# Side-chain swaps in an antibody Fv against a Pseudomonas HeH/LEM protein

The target was a HeH/LEM domain-containing protein from Pseudomonas, possibly just one domain of it. The site was an acidic strand and loop beside a helical surface bearing leucines and glutamates.

Target: MGKFTGIAYEPHPVSPERKAELREQGLKILDVRFKPEADEEAVDLTKLKVDVIKARLTAKGVEFDAAAKKPELLELLLKQEEA

Starting Fv: VH: EVQLQESGPSLVKPSQTLSLTCSVTGDSITSHAWSWIRKFPGNKLEYMGYIKQDGRTLYHPSLKSRISITRDTSKNQYYLQLNSVTTEDTATYYCARLDLLYWGQGTSVTVSS VL: DIVLTQSPATLSVTPGDSVSLSCRASQSIYNFLHWYQQKSHESPRLLIKYATESLSGIPSRFSGSGSGTDFTLSINSVETEDFGMYFCQQRVLSILTFGGGTKLEIK

Nothing here was measured: all structures were predicted, and each outcome came from comparing modelled interfaces. "The parent" means the best design at that point. H: and L: mark the antibody's heavy and light chains, and target residues have no prefix. Numbering is sequential along each chain.

## H:leucine 101 to glutamine

The prediction for this swap was a neutral change. Neither side chain made steady contact with the target from this CDR-H3 position, which probably explains the indifference. H:Leu101 stayed.

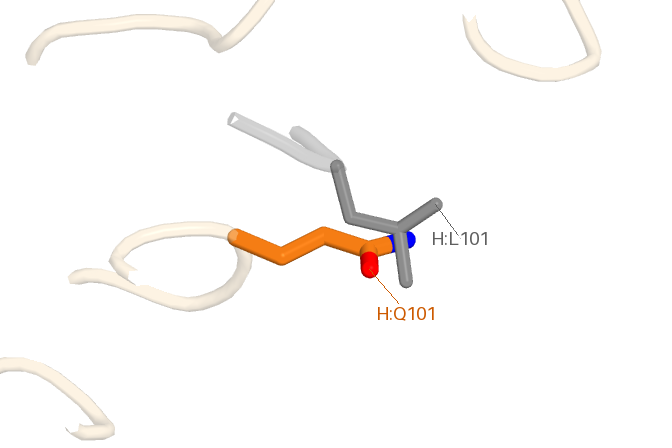
H:leucine 101 to glutamine, with the old side chain gray and the new one orange; target residues, blue in these close-ups, are too distant to appear. Each close-up shows one of several predicted models, with close polar atoms joined by dashes; the discussion ignores those that don't recur across predictions.

## H:arginine 56 to isoleucine and L:serine 28 to glutamine

Per the model, this pair probably left recognition intact. In CDR-H2, isoleucine lay against Glu40 as arginine had, and nearby H:Tyr59 picked up Asp39. In CDR-L1, glutamine only grazed Thr46, like serine before it. Neither swap was kept.

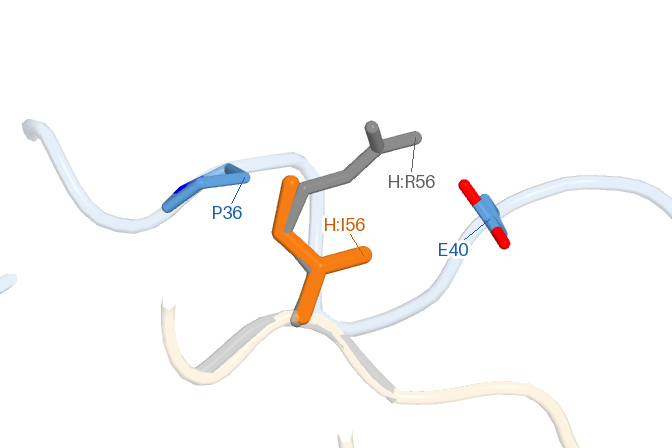
H:arginine 56 to isoleucine, with Pro36 and Glu40.

## H:threonine 57 to arginine and L:phenylalanine 32 to leucine

These two gave a better predicted binder and became the parent. In CDR-H2, H:Arg57 replaced a hydrogen bond to Asp39 with a salt bridge and kept the backbone pairing with Glu40. In CDR-L1, L:Leu32 retained Leu74 and Leu78 but lost Glu75. Salt bridges also appeared from H:Arg56 to Glu40 and from L:Lys49 to Glu82. Better charge matching plausibly helped, though neither swap was tested alone.

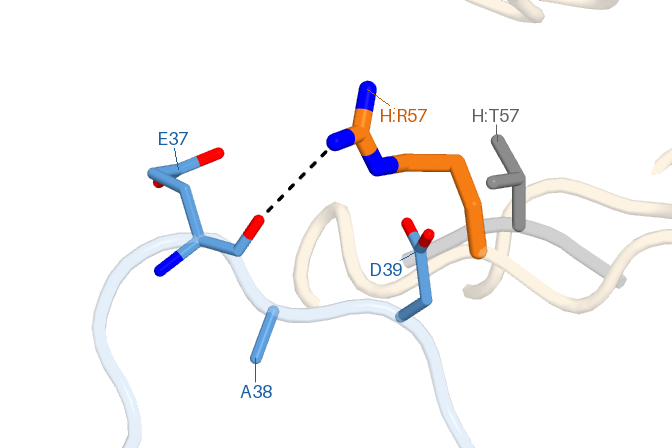
H:threonine 57 to arginine, with Glu37, Ala38 and Asp39.

## L:tyrosine 30 to lysine and L:leucine 32 to glycine

This variant was expected to bind far less tightly than the parent and was dropped. L:Tyr30 had covered Thr46, Pro71 and Leu74, while L:Leu32 met Leu74 and Leu78. The model could not place the variant reliably, so lost hydrophobic packing is only an inference, and either swap could be responsible.

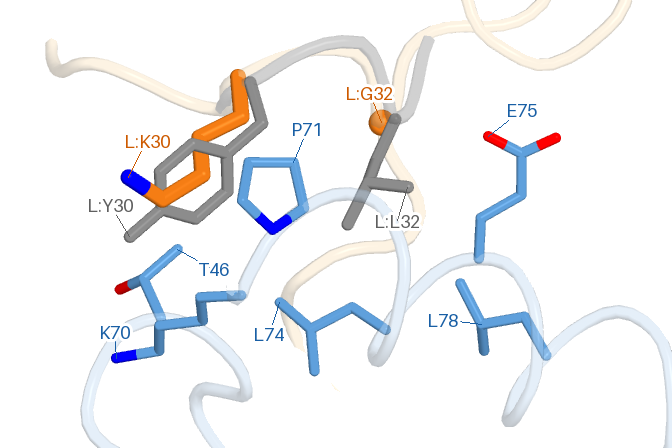
L:tyrosine 30 to lysine and L:leucine 32 to glycine, with Thr46, Pro71, Leu74 and Leu78.

## L:tyrosine 30 to aspartate and L:valine 92 to leucine

The computed result was a large setback, with no dependable pose, and the parent stood. Aspartate removed the ring over Pro71 and Leu74 and brought negative charge toward an acidic target. In CDR-L3, L:Val92 had touched Thr46 and paired backbones with Leu45, an arrangement the longer leucine might have crowded. The two effects could not be separated.

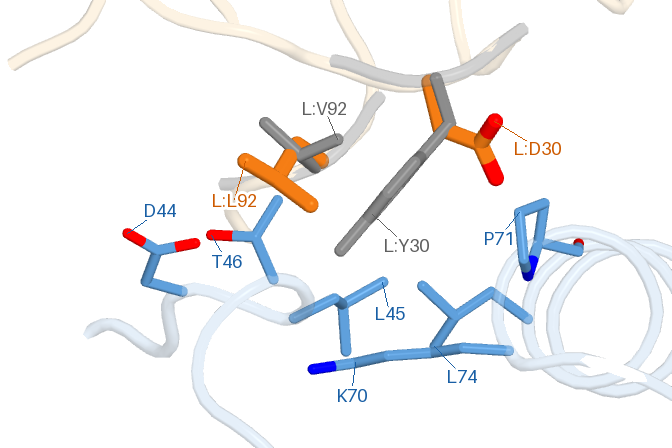
L:valine 92 to leucine and L:tyrosine 30 to aspartate, with Leu45, Thr46, Pro71 and Leu74.

## H:arginine 56 to leucine

According to the model, recognition probably held steady. Leucine gave up the packing and salt bridge with Glu40 and rested on Ala38 instead, while H:Lys52 lost its packing on Glu40. The bridge from H:Arg56 therefore looked dispensable, but with no gain the swap was not adopted.

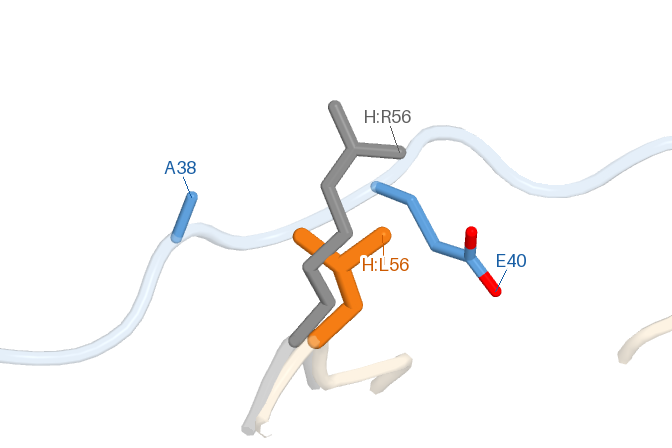
H:arginine 56 to leucine, with Ala38 and Glu40.

## L:lysine 49 to tyrosine and L:tyrosine 50 to leucine

This pair made a much worse predicted binder and was discarded. Framework L:Lys49 had formed a salt bridge with Glu82. In CDR-L2, L:Tyr50 had lain across Glu75, Leu78 and Lys79 and hydrogen-bonded to Glu82. No trustworthy complex emerged; losing the charge, the ring's coverage or both may have been the cause.

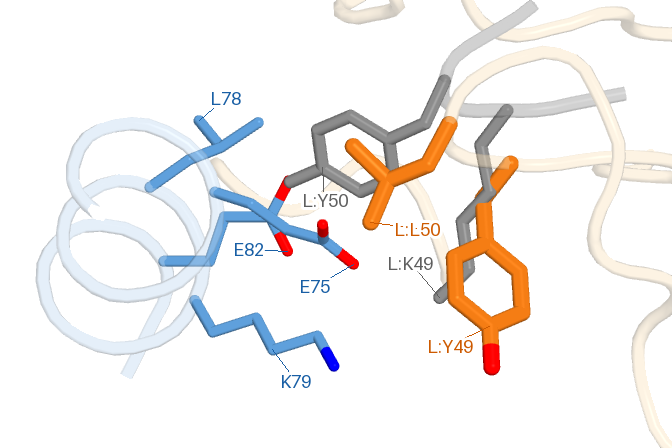
L:lysine 49 to tyrosine and L:tyrosine 50 to leucine, with Glu75, Leu78, Lys79 and Glu82.

## L:leucine 32 to arginine

With this swap, the Fv was predicted to engage far more weakly than the parent, and its placement was uncertain. L:Leu32 had faced Leu74 and Leu78, where a long, charged side chain presumably fitted poorly despite the target's overall acidity. Leucine stayed.

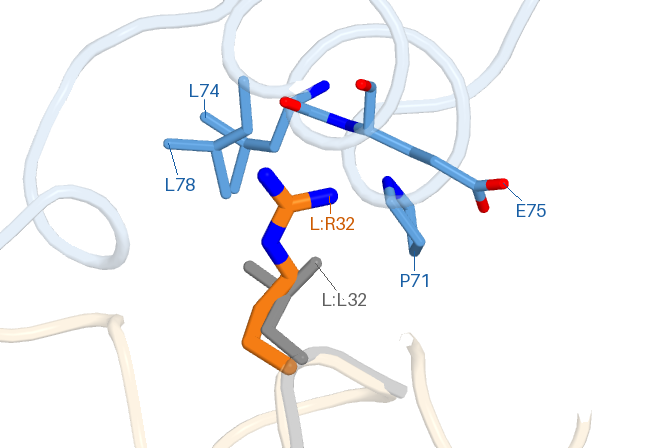
L:leucine 32 to arginine, with Pro71, Leu74, Glu75 and Leu78.

## H:leucine 58 to glutamine

In the model this was a setback. CDR-H2's H:Leu58 had spanned Glu40, Glu41 and Ala42. Glutamine hydrogen-bonded to Glu40 and the Glu41 backbone but packed only against Glu40. The pose shifted, H:Tyr50 lost its hydrogen bond to Glu40, and L:Arg91 gained a salt bridge to Glu82. The new polar contacts apparently did not repay the losses, so leucine remained.

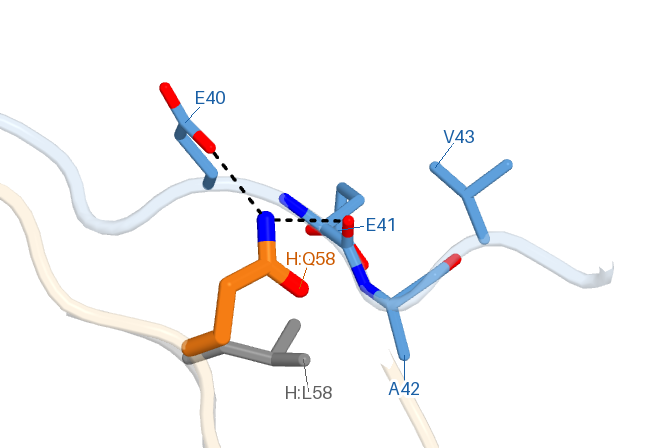
H:leucine 58 to glutamine, with Glu40, Glu41, Ala42 and Val43.

## L:tyrosine 50 to aspartate and L:arginine 91 to tyrosine

These swaps probably impaired recognition severely, the model indicated, and were not kept. Aspartate replaced the ring near Glu75 and Glu82 with a like charge. In CDR-L3, L:Arg91 had packed against Leu78 and formed a salt bridge with Glu81, a bridge tyrosine cannot make. Without a credible pose, both explanations remained tentative.

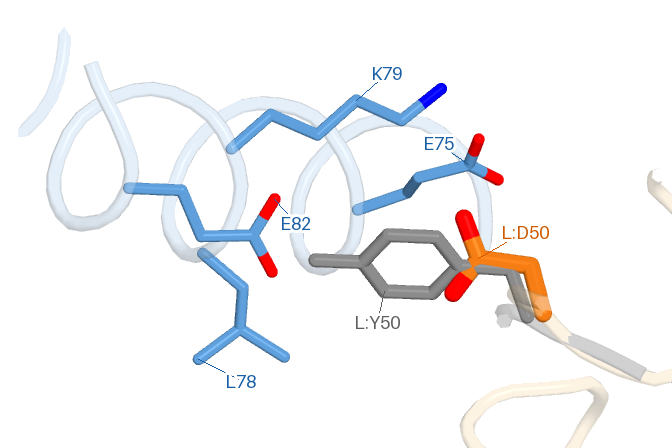
L:tyrosine 50 to aspartate, with Glu75, Leu78, Lys79 and Glu82.

## H:arginine 57 to aspartate

This reversal gave a worse predicted binder. The backbone bond to Glu40 survived, but the salt bridge with Asp39 became a close approach of two negative charges. That suggested the side chain's charge mattered here, and arginine was retained.

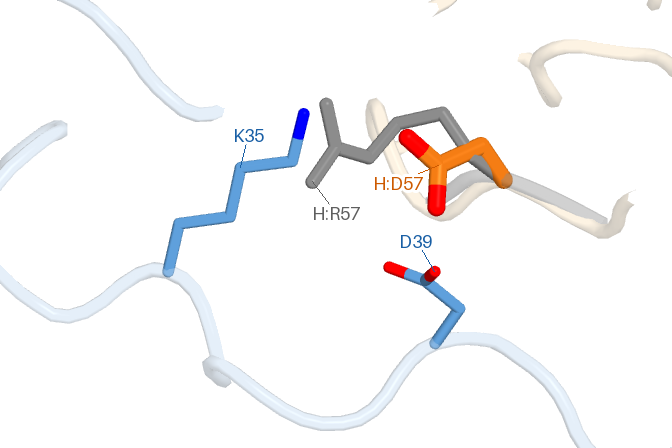
H:arginine 57 to aspartate, with Lys35 and Asp39.

## L:tyrosine 50 to histidine

The histidine variant was modelled as binding much less tightly than the parent, with no convincing pose. This time the loss traced to L:Tyr50 alone, which stayed. A smaller, more polar ring probably could not reproduce its coverage of Glu75, Leu78 and Lys79.

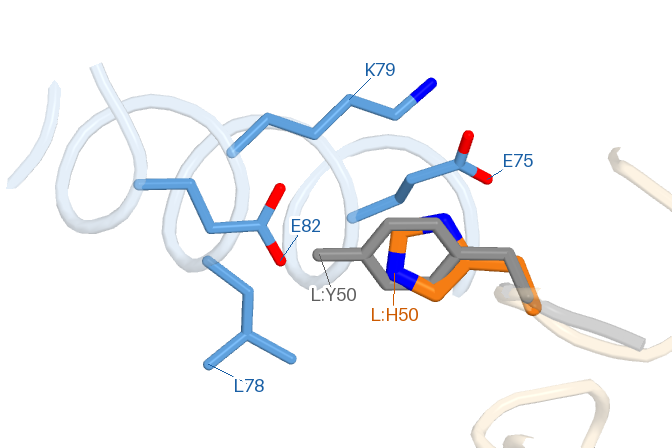
L:tyrosine 50 to histidine, with Glu75, Leu78, Lys79 and Glu82.

## L:asparagine 31 to tyrosine

The predicted outcome was an improvement, and this variant became the parent. In CDR-L1, asparagine had offered only a hydrogen bond to Glu75. Tyrosine kept that, added one to the Pro71 backbone and packed against both residues, which likely explains the gain.

Elsewhere, L:Leu32 reached Glu75, and salt bridges formed from H:Lys64 to Glu41 and from L:Arg91 to Glu82. L:Lys49 and L:Tyr50 lost their bonds to Glu82, so those seemed inessential, and L:Tyr50 also left Leu78.

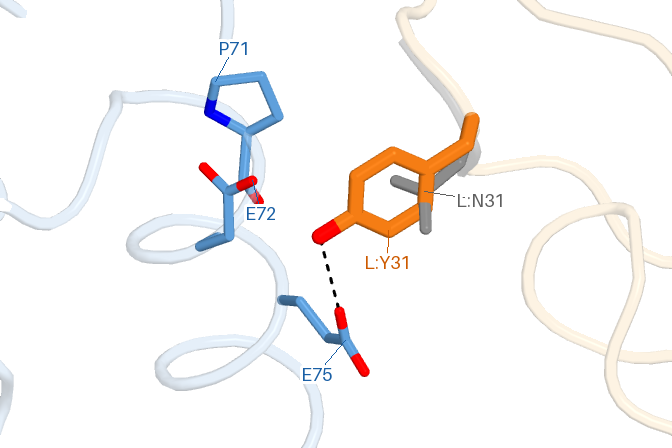
L:asparagine 31 to tyrosine, with Pro71, Glu72 and Glu75.

## H:arginine 56 to lysine and L:leucine 93 to valine

Per the model, this pair probably enhanced recognition greatly, and both swaps were carried forward. H:Lys56 lay against Glu40 without arginine's salt bridge, and L:Val93 in CDR-L3 touched Asp44 as leucine had. Those local contacts did not explain the gain.

The pose shifted, however. L:Arg91 added a hydrogen bond to the Leu78 backbone and packing against Glu82, and L:Val92 settled onto Leu45, while L:Ser94 lost one hydrogen bond to Val43. Closer seating of CDR-L3 may have helped, but neither swap could be credited alone.

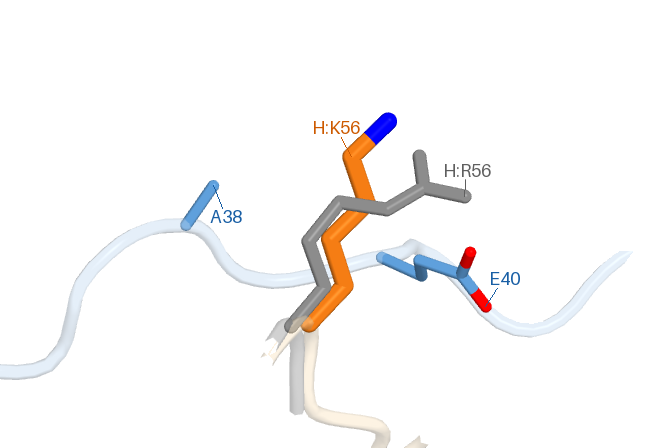
H:arginine 56 to lysine, with Ala38 and Glu40.

## H:glycine 55 to phenylalanine

This swap produced no real change in predicted binding. Glycine had just brushed Glu37 from CDR-H2, and phenylalanine found no lasting partner, so the extra bulk was not kept.

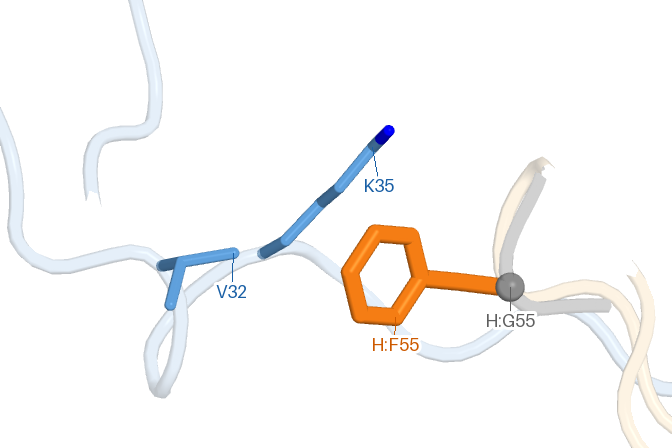
H:glycine 55 to phenylalanine, with Val32 and Lys35.

## The final design and what the target wants

The best design carried H:Lys56, H:Arg57, L:Tyr31, L:Leu32 and L:Val93. Its interface was modelled with confidence, and it was predicted to bind far better than the starting Fv.

Final Fv: VH: EVQLQESGPSLVKPSQTLSLTCSVTGDSITSHAWSWIRKFPGNKLEYMGYIKQDGKRLYHPSLKSRISITRDTSKNQYYLQLNSVTTEDTATYYCARLDLLYWGQGTSVTVSS VL: DIVLTQSPATLSVTPGDSVSLSCRASQSIYYLLHWYQQKSHESPRLLIKYATESLSGIPSRFSGSGSGTDFTLSINSVETEDFGMYFCQQRVVSILTFGGGTKLEIK

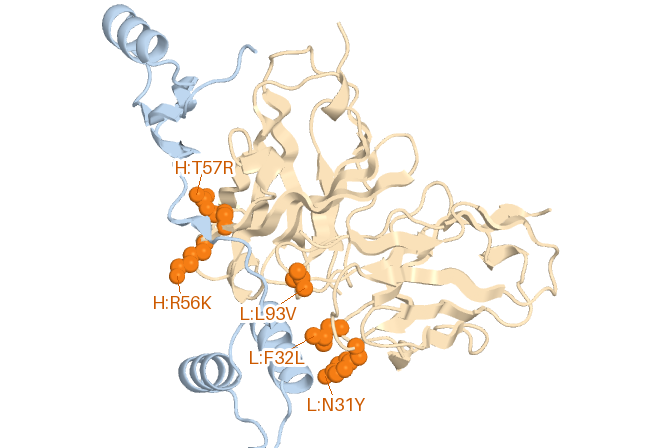
The final complex, with the target pale blue, the binder pale orange and side chains that differ from the start as orange spheres.

On the helical surface, the predictions favored aromatic and hydrophobic coverage: L:Tyr30 and L:Tyr31 around Pro71, L:Leu32 against Leu74, and L:Tyr50 over Glu75 and Lys79. L:Arg91 supplied charge for Glu81 and Glu82, while L:Val92 and L:Ser94 paired backbones with Leu45 and Val43. The support for L:Tyr30, L:Arg91 and L:Val92 came only from contacts and double swaps.

Along the acidic strand, the predictions favored positive H:Arg57 opposite Asp39 and hydrophobic H:Leu58 across Glu40 to Ala42, with H:Tyr50 and H:Lys52 holding Glu40. Position H:56 was permissive, and the swaps at H:55 and H:101 offered nothing.

The modelling argued against an acid facing Asp39, arginine against Leu74 and Leu78, replacing L:Tyr50 with a smaller residue, and trading the packing of H:Leu58 for hydrogen bonds.